The target is RaiA, a ribosome-associated translation inhibitor from the Patescibacteria group, and the binder is an antibody Fv. All structures and binding effects described here are predicted, and none is measured.

Target sequence: MHKIITGIHVEVTDAIREYTLEKLDSLEKYIPKDDTSAKVTVELEKTTAHHSNGDVFQAEAQLHIKGKDITIRAVEDDLYKAIDTLKDMLARELSSYKDKERSIFRRSAHRMKNLLKKLTN

Starting design: VH: EVQLVESGGGLVQPGGSLRLSCAASGFTVSYYSMHWVRQAPGKGLEWVASIYTDDGSTSYADSVKGRFTISADTSKNTAYLQMNSLRAEDTAVYYCARAKLVYVVDGGYYTIIDYWGQGTLVTVSS VL: DIQMTQSPSSLSASVGDRVTITCRASQSISKYLAWYQQKPGKAPKLLIYSNDKLASGVPSRFSGSRSGTDFTLTISSLQPEDFATYYCQQYDSSTGMVTFGQGTKVEIK

The predicted pose of the binder on its target:
């Protein structure tokens, strides 16, 4: 899986890059083995638009796999927390552990609609 | 090198039938949804039908419901459009299209068409 | 029924011009819209998805935005290869229906 890490108002140091890559590496097990073009782009951003007692950090991932593009954002008061939250959210969306019908790898938009109908009844 | 190759178009009289084929290469149809989109001469794009290969579910535009059937054969990596009871207004170039799911967590999901075939012309005329 | 109305339906522009195309839904719609480019005699090509994300290989002179129910495609500096017809596209997750706008033709002035 190709991994691209960029920063906006955040210097992506070797430490930040290595930590982020380690978290992304833990997700490789969820990627289909035959998807040789799988790519994840992570954008790390620092903002000061909020009135909190410190900086606000966002980690955004865009995962491109066969048949799907998945976008996830995590916002935290610490950059490493944002990266951790991002990884946990990606792992949940990639996992097929509990229910094959809820696995996003195999879902179409139409099947997502049918699954949601079942849950709301 | 994603390719979608449509075939089966031609001239047919009103009330007739045609079967369009879409041979896919460079990807496996089972990971994607497959669609037919048509374009009448000099007109815009009109979606016709979709098939979701994971569960075989289908959807159709109101203008073709009951007359057209979309299907797929994953072992042949091919999608089909069976067109029955054809009318003059069905005259168009028919594009086969591949789509992927875009999912924004906490923002919703939708389908986008990321590759199109070259199209095959269907002419319905007496 | 959701209808997509593009404006203008056609325009003439010169190389280097800034071009703006608007797509408006007839009612409140899903948050996300895609844009396609079609050259004469060719199949359409994806330009923008999720309102503002460029598809692979699409030049940065293309951009998209949303303001309420109005969605905008902008070409910051028109190039000779950009003369084409542009379509917006929406997906209705409740029905599974795909809807295209009627198209905007961009011609050389």
């Amino acid at each position: 899986m190709h991994k691209i890490i960029t920063g906006i108002h955040v210097e992506v140091t070797d430490a930040i890059r290595e930590y982020t890559l380690e978290k992304l590496d833990s997700l490789e097990k969820y990627i289909p083995k035959d998807d040789t073009s799988a790519k994840v782009t992570v954008e790390l951003e620092k903002t000061t638009a909020h009135h909190s007692n410190g900086d606000v950090f966002q980690a955004e991932a865009q995962l491109h796999i066969k048949g799907k593009d998945i976008t996830i954002r995590a916002v935290e008061d610490d950059l490493y927390k944002a990266i951790d939250t991002l990884k946990d959210m990606l792992a949940r969306e990639l996992s097929s552990y509990k229910d094959k019908e809820r696995s996003i790898f195999r879902r179409s938009a139409h099947r997502m609609k049918n699954l949601l109908k079942k849950l709301t009844n | 090198e994603v390719q979608l190759v449509e075939s089966g178009g031609g001239l047919v009289q009103p009330g007739g039938s045609l079967r369009l084929s879409c041979a896919a290469s460079g990807f496996t149809v089972s990971y994607y949804s497959m669609h037919w989109v048509r374009q009448a001469p000099g007109k815009g794009l009109e979606w016709v039908a979709s098939i979701y290969t994971d569960d075989g579910s289908t959807s159709y535009a109101d203008s073709v419901k009951g007359r057209f059937t979309i299907s797929a054969d994953t072992s042949k990596n091919t999608a089909y459009l069976q067109m029955n009871s054809l009318r003059a207004e069905d005259t168009a170039v028919y594009y086969c299209a591949r789509a992927k799911l875009v999912y924004v967590v906490d923002g919703g999901y939708y389908t986008i068409i990321d590759y199109w075939g070259q199209g095959t012309l269907v002419t319905v005329s007496s | 029924d959701i209808q997509m109305t593009q404006s203008p339906s056609s325009l003439s522009a010169s190389v280097g011009d800034r071009v703006t195309i608007t797509c408006r839904a007839s009612q409140s719609i899903s948050k996300y819209l895609a844009w396609y480019q079609q050259k004469p005699g060719k199949a359409p090509k994806l330009l923008i998805y999720s309102n503002d994300k460029l598809a692979s290989g699409v030049p940065s002179r293309f951009s998209g935005s949303r303001s309420g129910t109005d969605f905008t495609l902008t070409i910051s500096s028109l190039q000779p290869e950009d003369f084409a017809t542009y379509y917006c596209q929406q997906y209705d997750s409740s029905t599974g229906m795909v809807t295209f706008g009627q198209g905007t033709k961009v011609e050389i002035k």

Numbering runs sequentially along each chain, with no antibody scheme applied. Binder residues are marked VH or VL.

In the starting model, CDR-H3 lies along a target strand, with VH Leu101, Tyr103 and Val105 making backbone hydrogen bonds to the target's Gly67, Asp69 and Thr71. VH Lys100 adds a salt bridge to target Asp69. In CDR-H1, VH Tyr31 and Tyr32 rest against target Lys66. CDR-H2, VH Tyr109 and CDR-L3 meet the target's C-terminal region, while VL Tyr49 and Lys53 reach target Gln62.

## Step 1: VH Ser57

Against the target, glutamate in place of VH Ser57 makes for a worse predicted binder. This CDR-H2 serine hydrogen-bonds to and rests on target His110. Glutamate does the same and also reaches target Arg111, a seemingly good partner for an acid. However, the pose shifts: VH Leu101 gains target Phe105, but VH Leu101 and Tyr109 lose contacts with target Ala109, and VH Tyr52 leaves target Ser108. The longer side chain may cost more in fit than its charge returns.

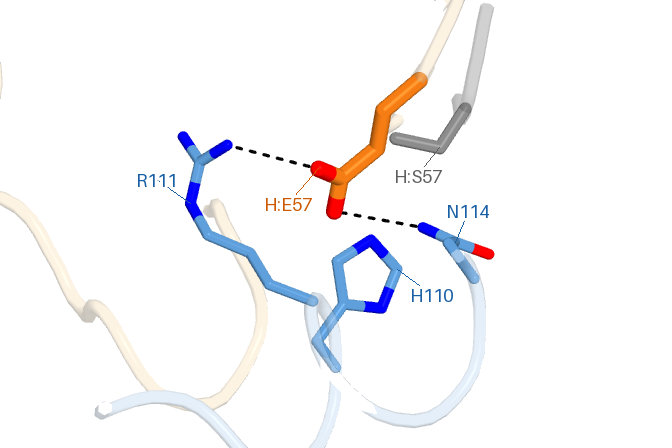
Glutamate (orange) in place of VH Ser57 (gray), with target His110, Arg111 and Asn114 (blue). These views use one predicted model apiece and draw its polar contacts as dashes; the discussion ignores those that don't recur across predictions.

## Step 2: VH Tyr109

Asparagine in place of VH Tyr109 seems, in the prediction, to hurt binding badly. The CDR-H3 tyrosine lies against target Ala109 and Met112 and hydrogen-bonds to the backbone of target Ala109 and Lys113. The variant cannot be placed reliably on the target. Asparagine can also form hydrogen bonds, but probably lacks the reach and broad surface needed here.

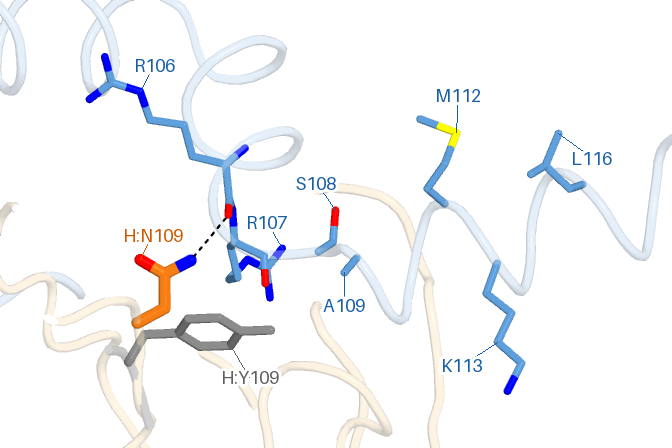
Asparagine in place of VH Tyr109, with target residues including Ala109, Met112 and Lys113.

## Step 3: VH Leu101

With isoleucine in place of VH Leu101, predicted affinity declines steeply from the running best. The leucine pairs its backbone with target Gly67 and Asp69 and touches target Lys68 and Ala109. No dependable pose emerges for isoleucine. The side chains are equal in size, so branching next to the backbone may be what disturbs the fit.

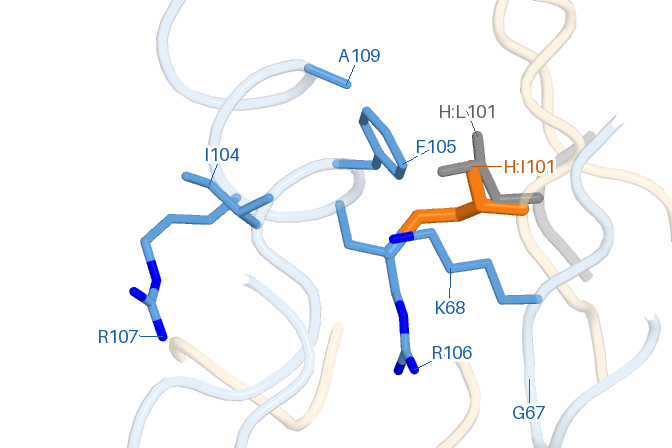
Isoleucine in place of VH Leu101, with target residues including Gly67, Lys68 and Ala109.

## Step 4: VH Gly108

If proline goes in place of VH Gly108, binding is expected to be better. Neither residue holds a lasting target contact from this CDR-H3 position. The pose moves, and VH Tyr103 gains a hydrogen bond to target Glu93. Proline restricts the backbone and may hold the loop in a useful shape. The contacts with target Ser108 and Ala109 lost in step 1 disappear here too, so their loss alone is an unlikely explanation for that earlier decline. VH Pro108 joins the running best.

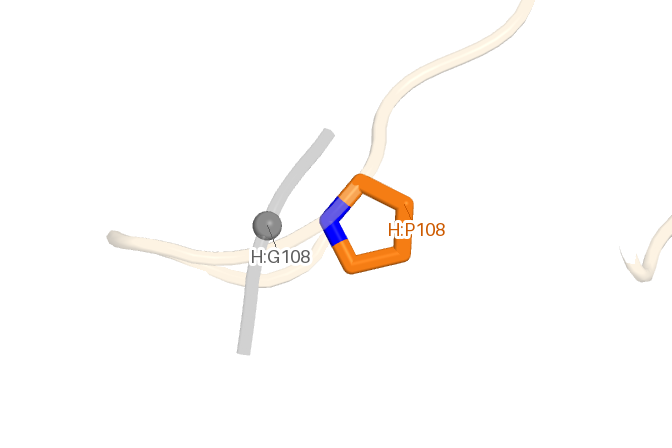
Proline in place of VH Gly108, with no target residue near enough to draw.

## Step 5: VH Tyr31 and Tyr52

The binder with phenylalanine in place of VH Tyr31 and valine in place of VH Tyr52 is computed to bind far less favorably than the running best. VH Tyr31 now sits against target Lys66 and Tyr97, while VH Tyr52 only grazes target Arg111. One mutation removes a hydroxyl and the other a whole ring. The resulting pose is too uncertain to read, and this step cannot separate their effects.

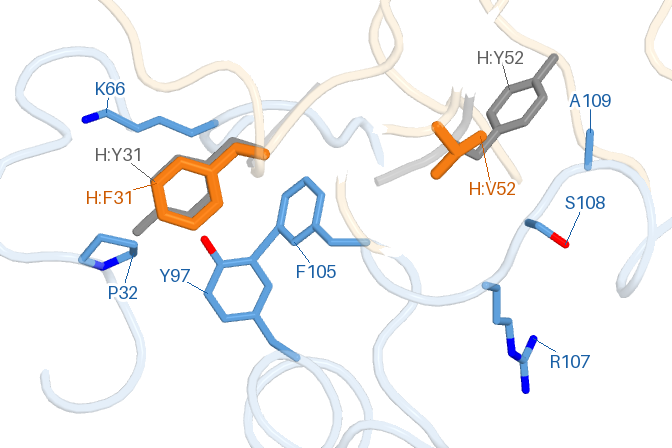
Phenylalanine in place of VH Tyr31 and valine in place of VH Tyr52, with target residues including Lys66, Tyr97 and Phe105.

## Step 6: VH Tyr31

Leucine in place of VH Tyr31 makes for a much worse binder in the model. The tyrosine's seat on target Lys66 and Tyr97 gives way to no reliable arrangement at all. A change at this CDR-H1 position is therefore enough to unsettle the prediction, and hydrophobic bulk alone appears insufficient.

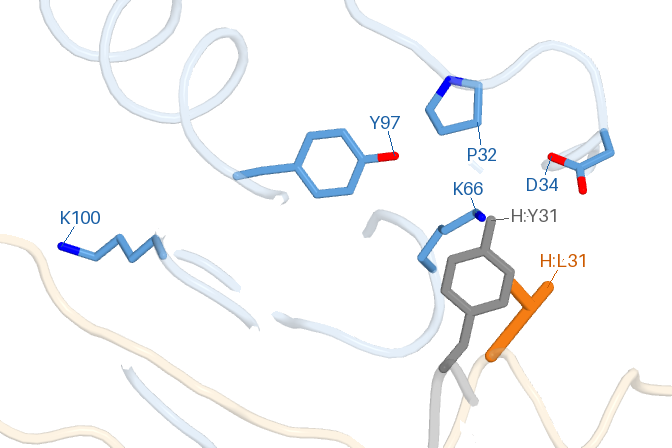
Leucine in place of VH Tyr31, with target Pro32, Asp34, Lys66, Tyr97 and Lys100.

## Step 7: VH Tyr31

Asparagine in place of VH Tyr31 seems to hurt predicted binding, though less than leucine does. It keeps the contact with target Lys66 but loses target Tyr97. One reading is that this partly charged patch suits a polar group, which asparagine supplies, and also rewards a ring's reach. Tyrosine offers both.

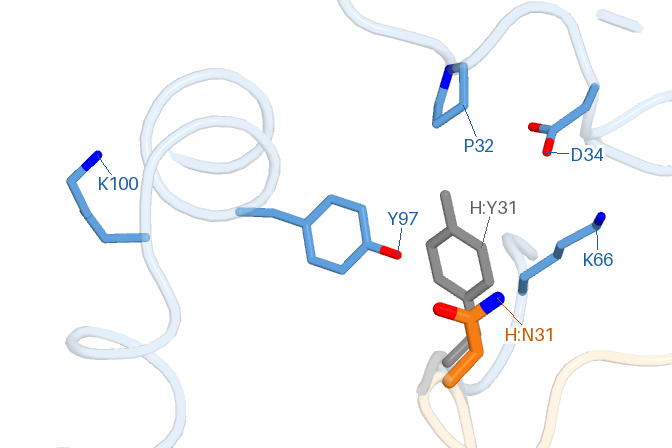
Asparagine in place of VH Tyr31, with target residues including Lys66 and Tyr97.

## Step 8: VL Tyr91

For glutamate in place of VL Tyr91, predicted affinity shows no real departure from the running best. In the current pose, neither side chain engages the target consistently from CDR-L3. Elsewhere, VL Ser93 gains a hydrogen bond to target His110, and VH Leu101 loses target Lys68. The position appears tolerant, and the mutation is not kept.

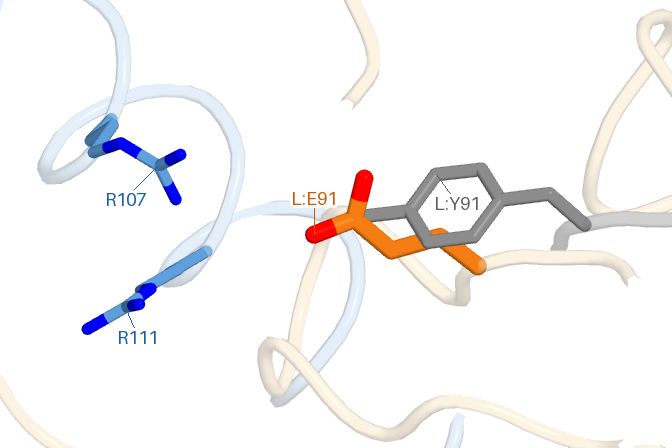
Glutamate in place of VL Tyr91, with target Arg107 and Arg111.

## Step 9: VH Tyr103

With phenylalanine in place of VH Tyr103, binding is likely to be far poorer. This tyrosine pairs its backbone with target Asp69 and Thr71, lies against target Ile70 and Glu93, and hydrogen-bonds to that glutamate. The variant has no trustworthy pose. Only the hydroxyl is removed, which suggests that a ring next to this acid benefits from a hydrogen-bond donor.

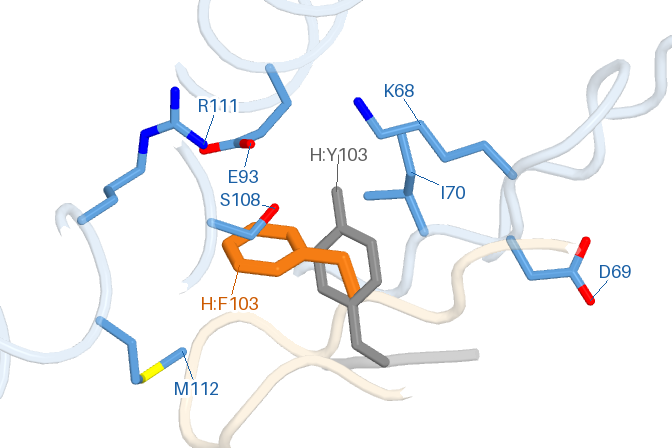
Phenylalanine in place of VH Tyr103, with target residues including Asp69, Ile70 and Glu93.

## Step 10: VH Tyr103

Computationally, the binder carrying alanine in place of VH Tyr103 compares very unfavorably with the running best. Again the model finds no settled complex. Alanine could in principle keep the backbone pairing, but offers little to target Ile70 or Glu93, so the side chain probably helps secure the loop.

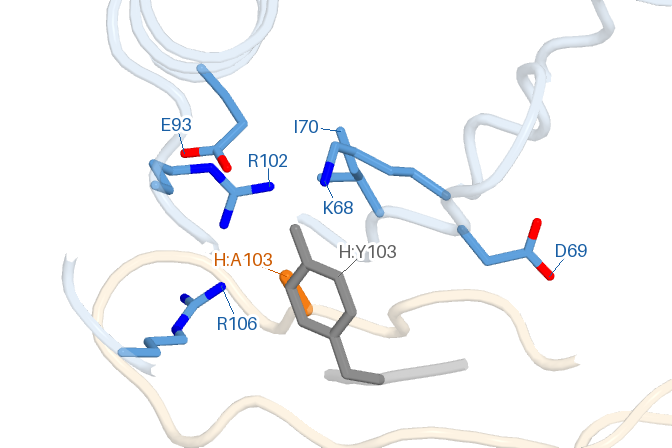
Alanine in place of VH Tyr103, with target residues including Asp69, Ile70 and Glu93.

## Step 11: VH Val102 and Pro108

Alanine in place of VH Val102, with glycine in place of VH Pro108, makes for a far worse predicted binder. The valine rests on target Asp69, which alanine hardly reaches, and position 108 stays clear of the target either way. As the pose shifts, VH Val105 gains target Met89, but VH Lys100 loses its packing on target Asp69. VH Tyr103 loses both target Ile70 and its hydrogen bond to target Glu93. Undoing step 4 and removing a strand-favoring valine could each loosen the loop.

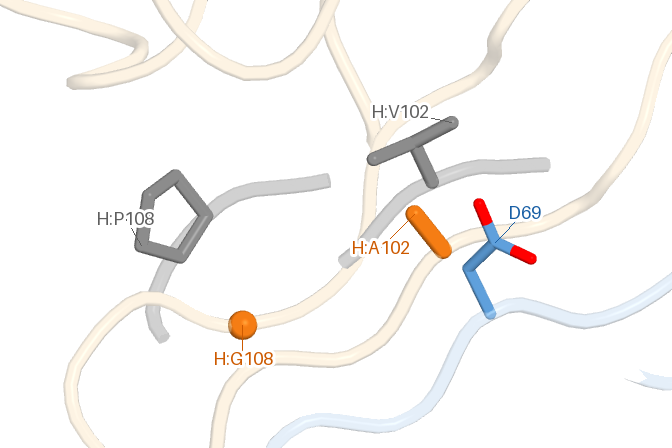
Alanine in place of VH Val102 and glycine in place of VH Pro108, with target Asp69.

## Step 12: VH Tyr52

Threonine in place of VH Tyr52 seems not to matter for computed binding. The tyrosine only brushes target Arg111, and threonine makes no persistent contact. The ring looks dispensable in this pose, which hints that position 31 is the greater problem in step 5, although valine at 52 is untested alone. The running best keeps its tyrosine.

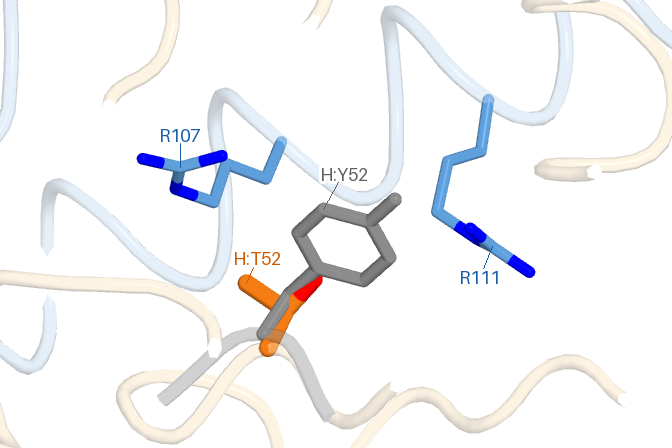
Threonine in place of VH Tyr52, with target Arg107 and Arg111.

## Step 13: VH Tyr32

Histidine in place of VH Tyr32 brings a large decline in predicted affinity from the running best. Tyrosine covers target Lys66 and Gly67, whereas histidine retains only the glycine. The pose shifts, and VH Asp54 gains a hydrogen bond and packing with target Ser103, evidently too little to compensate. The smaller, more polar ring may cover the lysine's hydrocarbon stem poorly.

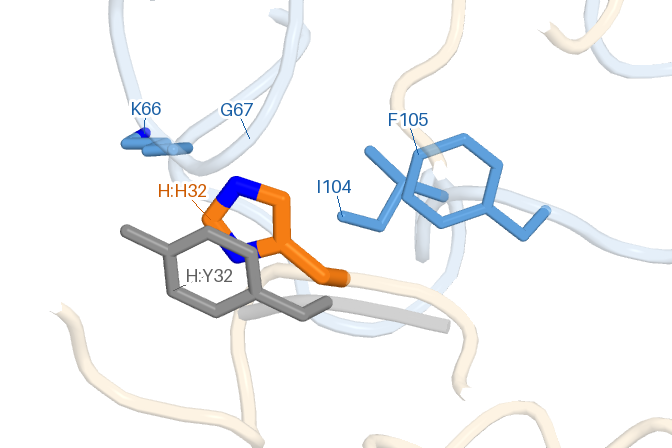
Histidine in place of VH Tyr32, with target Lys66, Gly67, Ile104 and Phe105.

## Step 14: VH Tyr31 and Tyr32

With methionine in place of VH Tyr31 and glutamate in place of VH Tyr32, binding is expected to be much poorer. Both rings leave the patch formed by target Lys66, Gly67 and Tyr97, and no credible pose remains. An acid near the lysine does not rescue the pair. Neither mutation is isolated, but the result fits the sensitivity already seen at both positions.

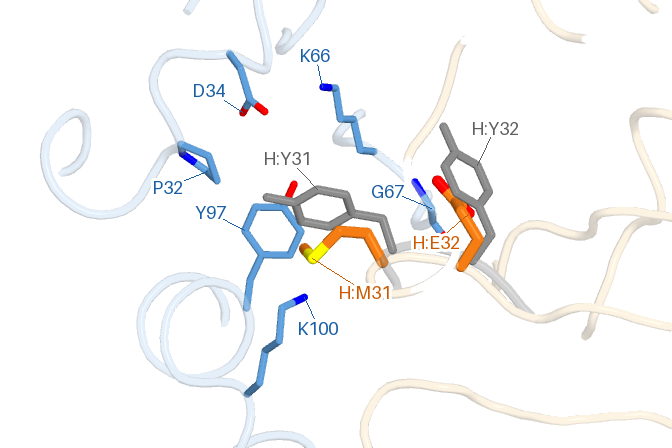
Methionine in place of VH Tyr31 and glutamate in place of VH Tyr32, laid onto the earlier design's pose, with target residues including Lys66, Gly67 and Tyr97.

## Step 15: VH Asp106

The binder carrying glycine in place of VH Asp106 is computed to bind more favorably than the running best. Neither residue makes a stable target contact, and the only change elsewhere is that VH Leu101 loses target Lys68. The contacts do not explain the gain. Glycine may ease the turn in CDR-H3, or shedding a charge may help. VH Gly106 is carried forward with Pro108.

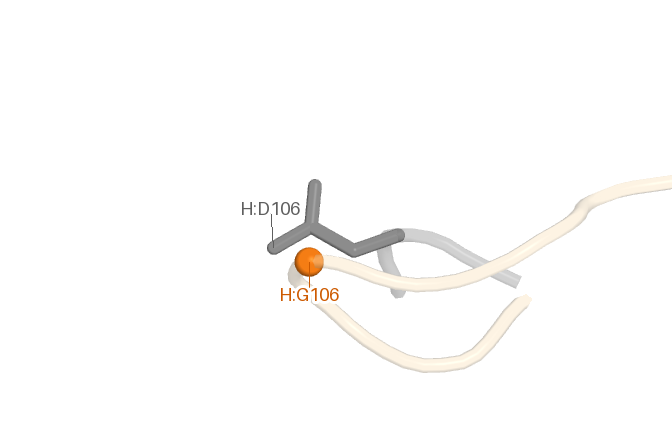
Glycine in place of VH Asp106, with no target residue near enough to draw.

## Step 16: VH Ser33 and Ser59

Phenylalanine in place of VH Ser33, with valine in place of VH Ser59, makes for a better predicted binder. Neither serine engages the target steadily. Now VH Phe33 in CDR-H1 meets target Ile104 and Phe105, and VH Val59 in CDR-H2 also meets that phenylalanine. The pose adjusts so that VH Tyr52 lies against target Ile104, VH Asp55 hydrogen-bonds to its backbone, and VH Ser57 touches target Phe105. Burying this nonpolar pair plausibly explains the gain, though the credit cannot be divided. Both mutations join the running best.

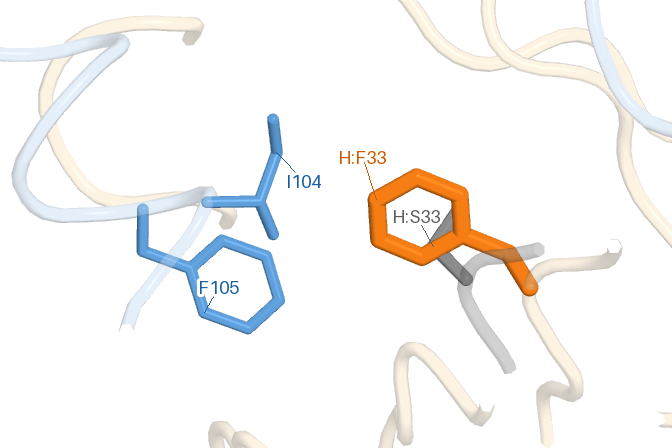
Phenylalanine in place of VH Ser33, with target Ile104 and Phe105.

## Step 17: VH Phe33 and Tyr103

Valine in place of VH Phe33, with methionine in place of VH Tyr103, seems to hurt predicted binding. Valine loses target Ile104 and Phe105. Methionine keeps the backbone pairing and target Ile70 but loses target Glu93. In the shifted pose, VH Asp54 gains a salt bridge to target Lys68, while VH Gly107, VH Tyr109 and VL Ser93 lose contacts with target Arg111, Arg107 and Ser108, respectively. Either mutation could be responsible. Unlike in steps 9 and 10, a pose survives without the tyrosine, perhaps because methionine is flexible or the intervening mutations add support.

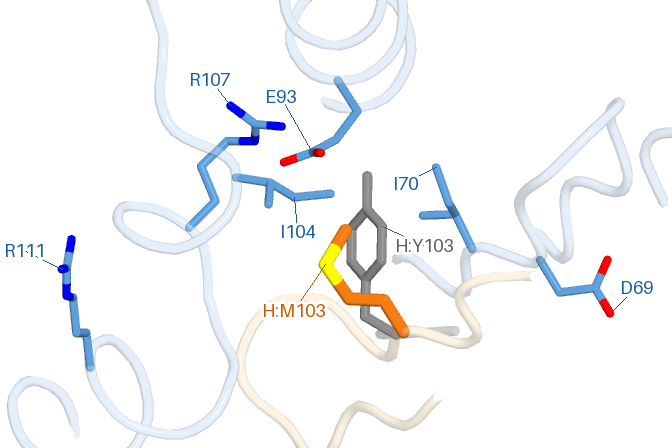
Methionine in place of VH Tyr103, with target residues including Asp69, Ile70 and Glu93.

## The resulting design

The best design overall comes from step 16 and carries VH Phe33, Val59, Gly106 and Pro108. It is predicted to bind far better than the start, with a confidently modelled interface.

Final design: VH: EVQLVESGGGLVQPGGSLRLSCAASGFTVSYYFMHWVRQAPGKGLEWVASIYTDDGSTVYADSVKGRFTISADTSKNTAYLQMNSLRAEDTAVYYCARAKLVYVVGGPYYTIIDYWGQGTLVTVSS VL: DIQMTQSPSSLSASVGDRVTITCRASQSISKYLAWYQQKPGKAPKLLIYSNDKLASGVPSRFSGSRSGTDFTLTISSLQPEDFATYYCQQYDSSTGMVTFGQGTKVEIK

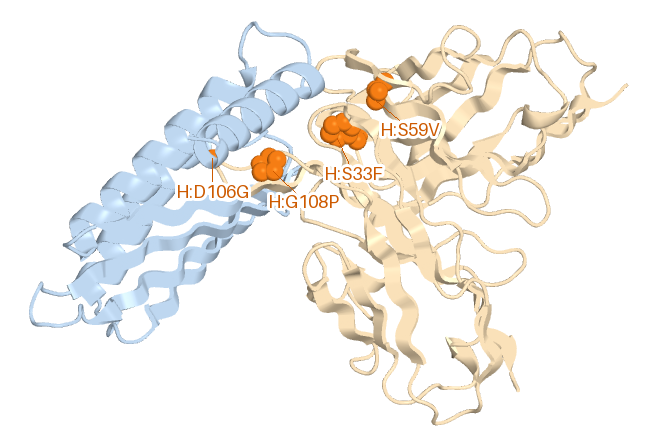
The whole final complex, with the target pale blue, the binder pale orange and the side chains that differ from the start as orange spheres.

## What the target wants

The predictions favor a CDR-H3 paired backbone to backbone with the target from Gly67 to Thr71, through VH Leu101, Tyr103 and Val105, with VH Lys100 bridging to target Asp69. Leucine is preferred to isoleucine at VH 101, and tyrosine at VH 103 both covers target Ile70 and hydrogen-bonds to target Glu93. Further along, the favored loop has glycine at VH 106, proline at VH 108, which finally touches target Met112, and a large tyrosine at VH 109 against the target's C-terminal helix.

On the flanks, the models favor tyrosines at VH 31 and 32 around target Lys66, and nonpolar cover for target Ile104 and Phe105, supplied jointly by VH Phe33 and Val59. They disfavor shrinking the interface tyrosines at VH 31, 32, 103 and 109 or removing the hydroxyl at VH 103. Acids added near the target's basic residues, as at VH 57 and VL 91, bring no predicted gain.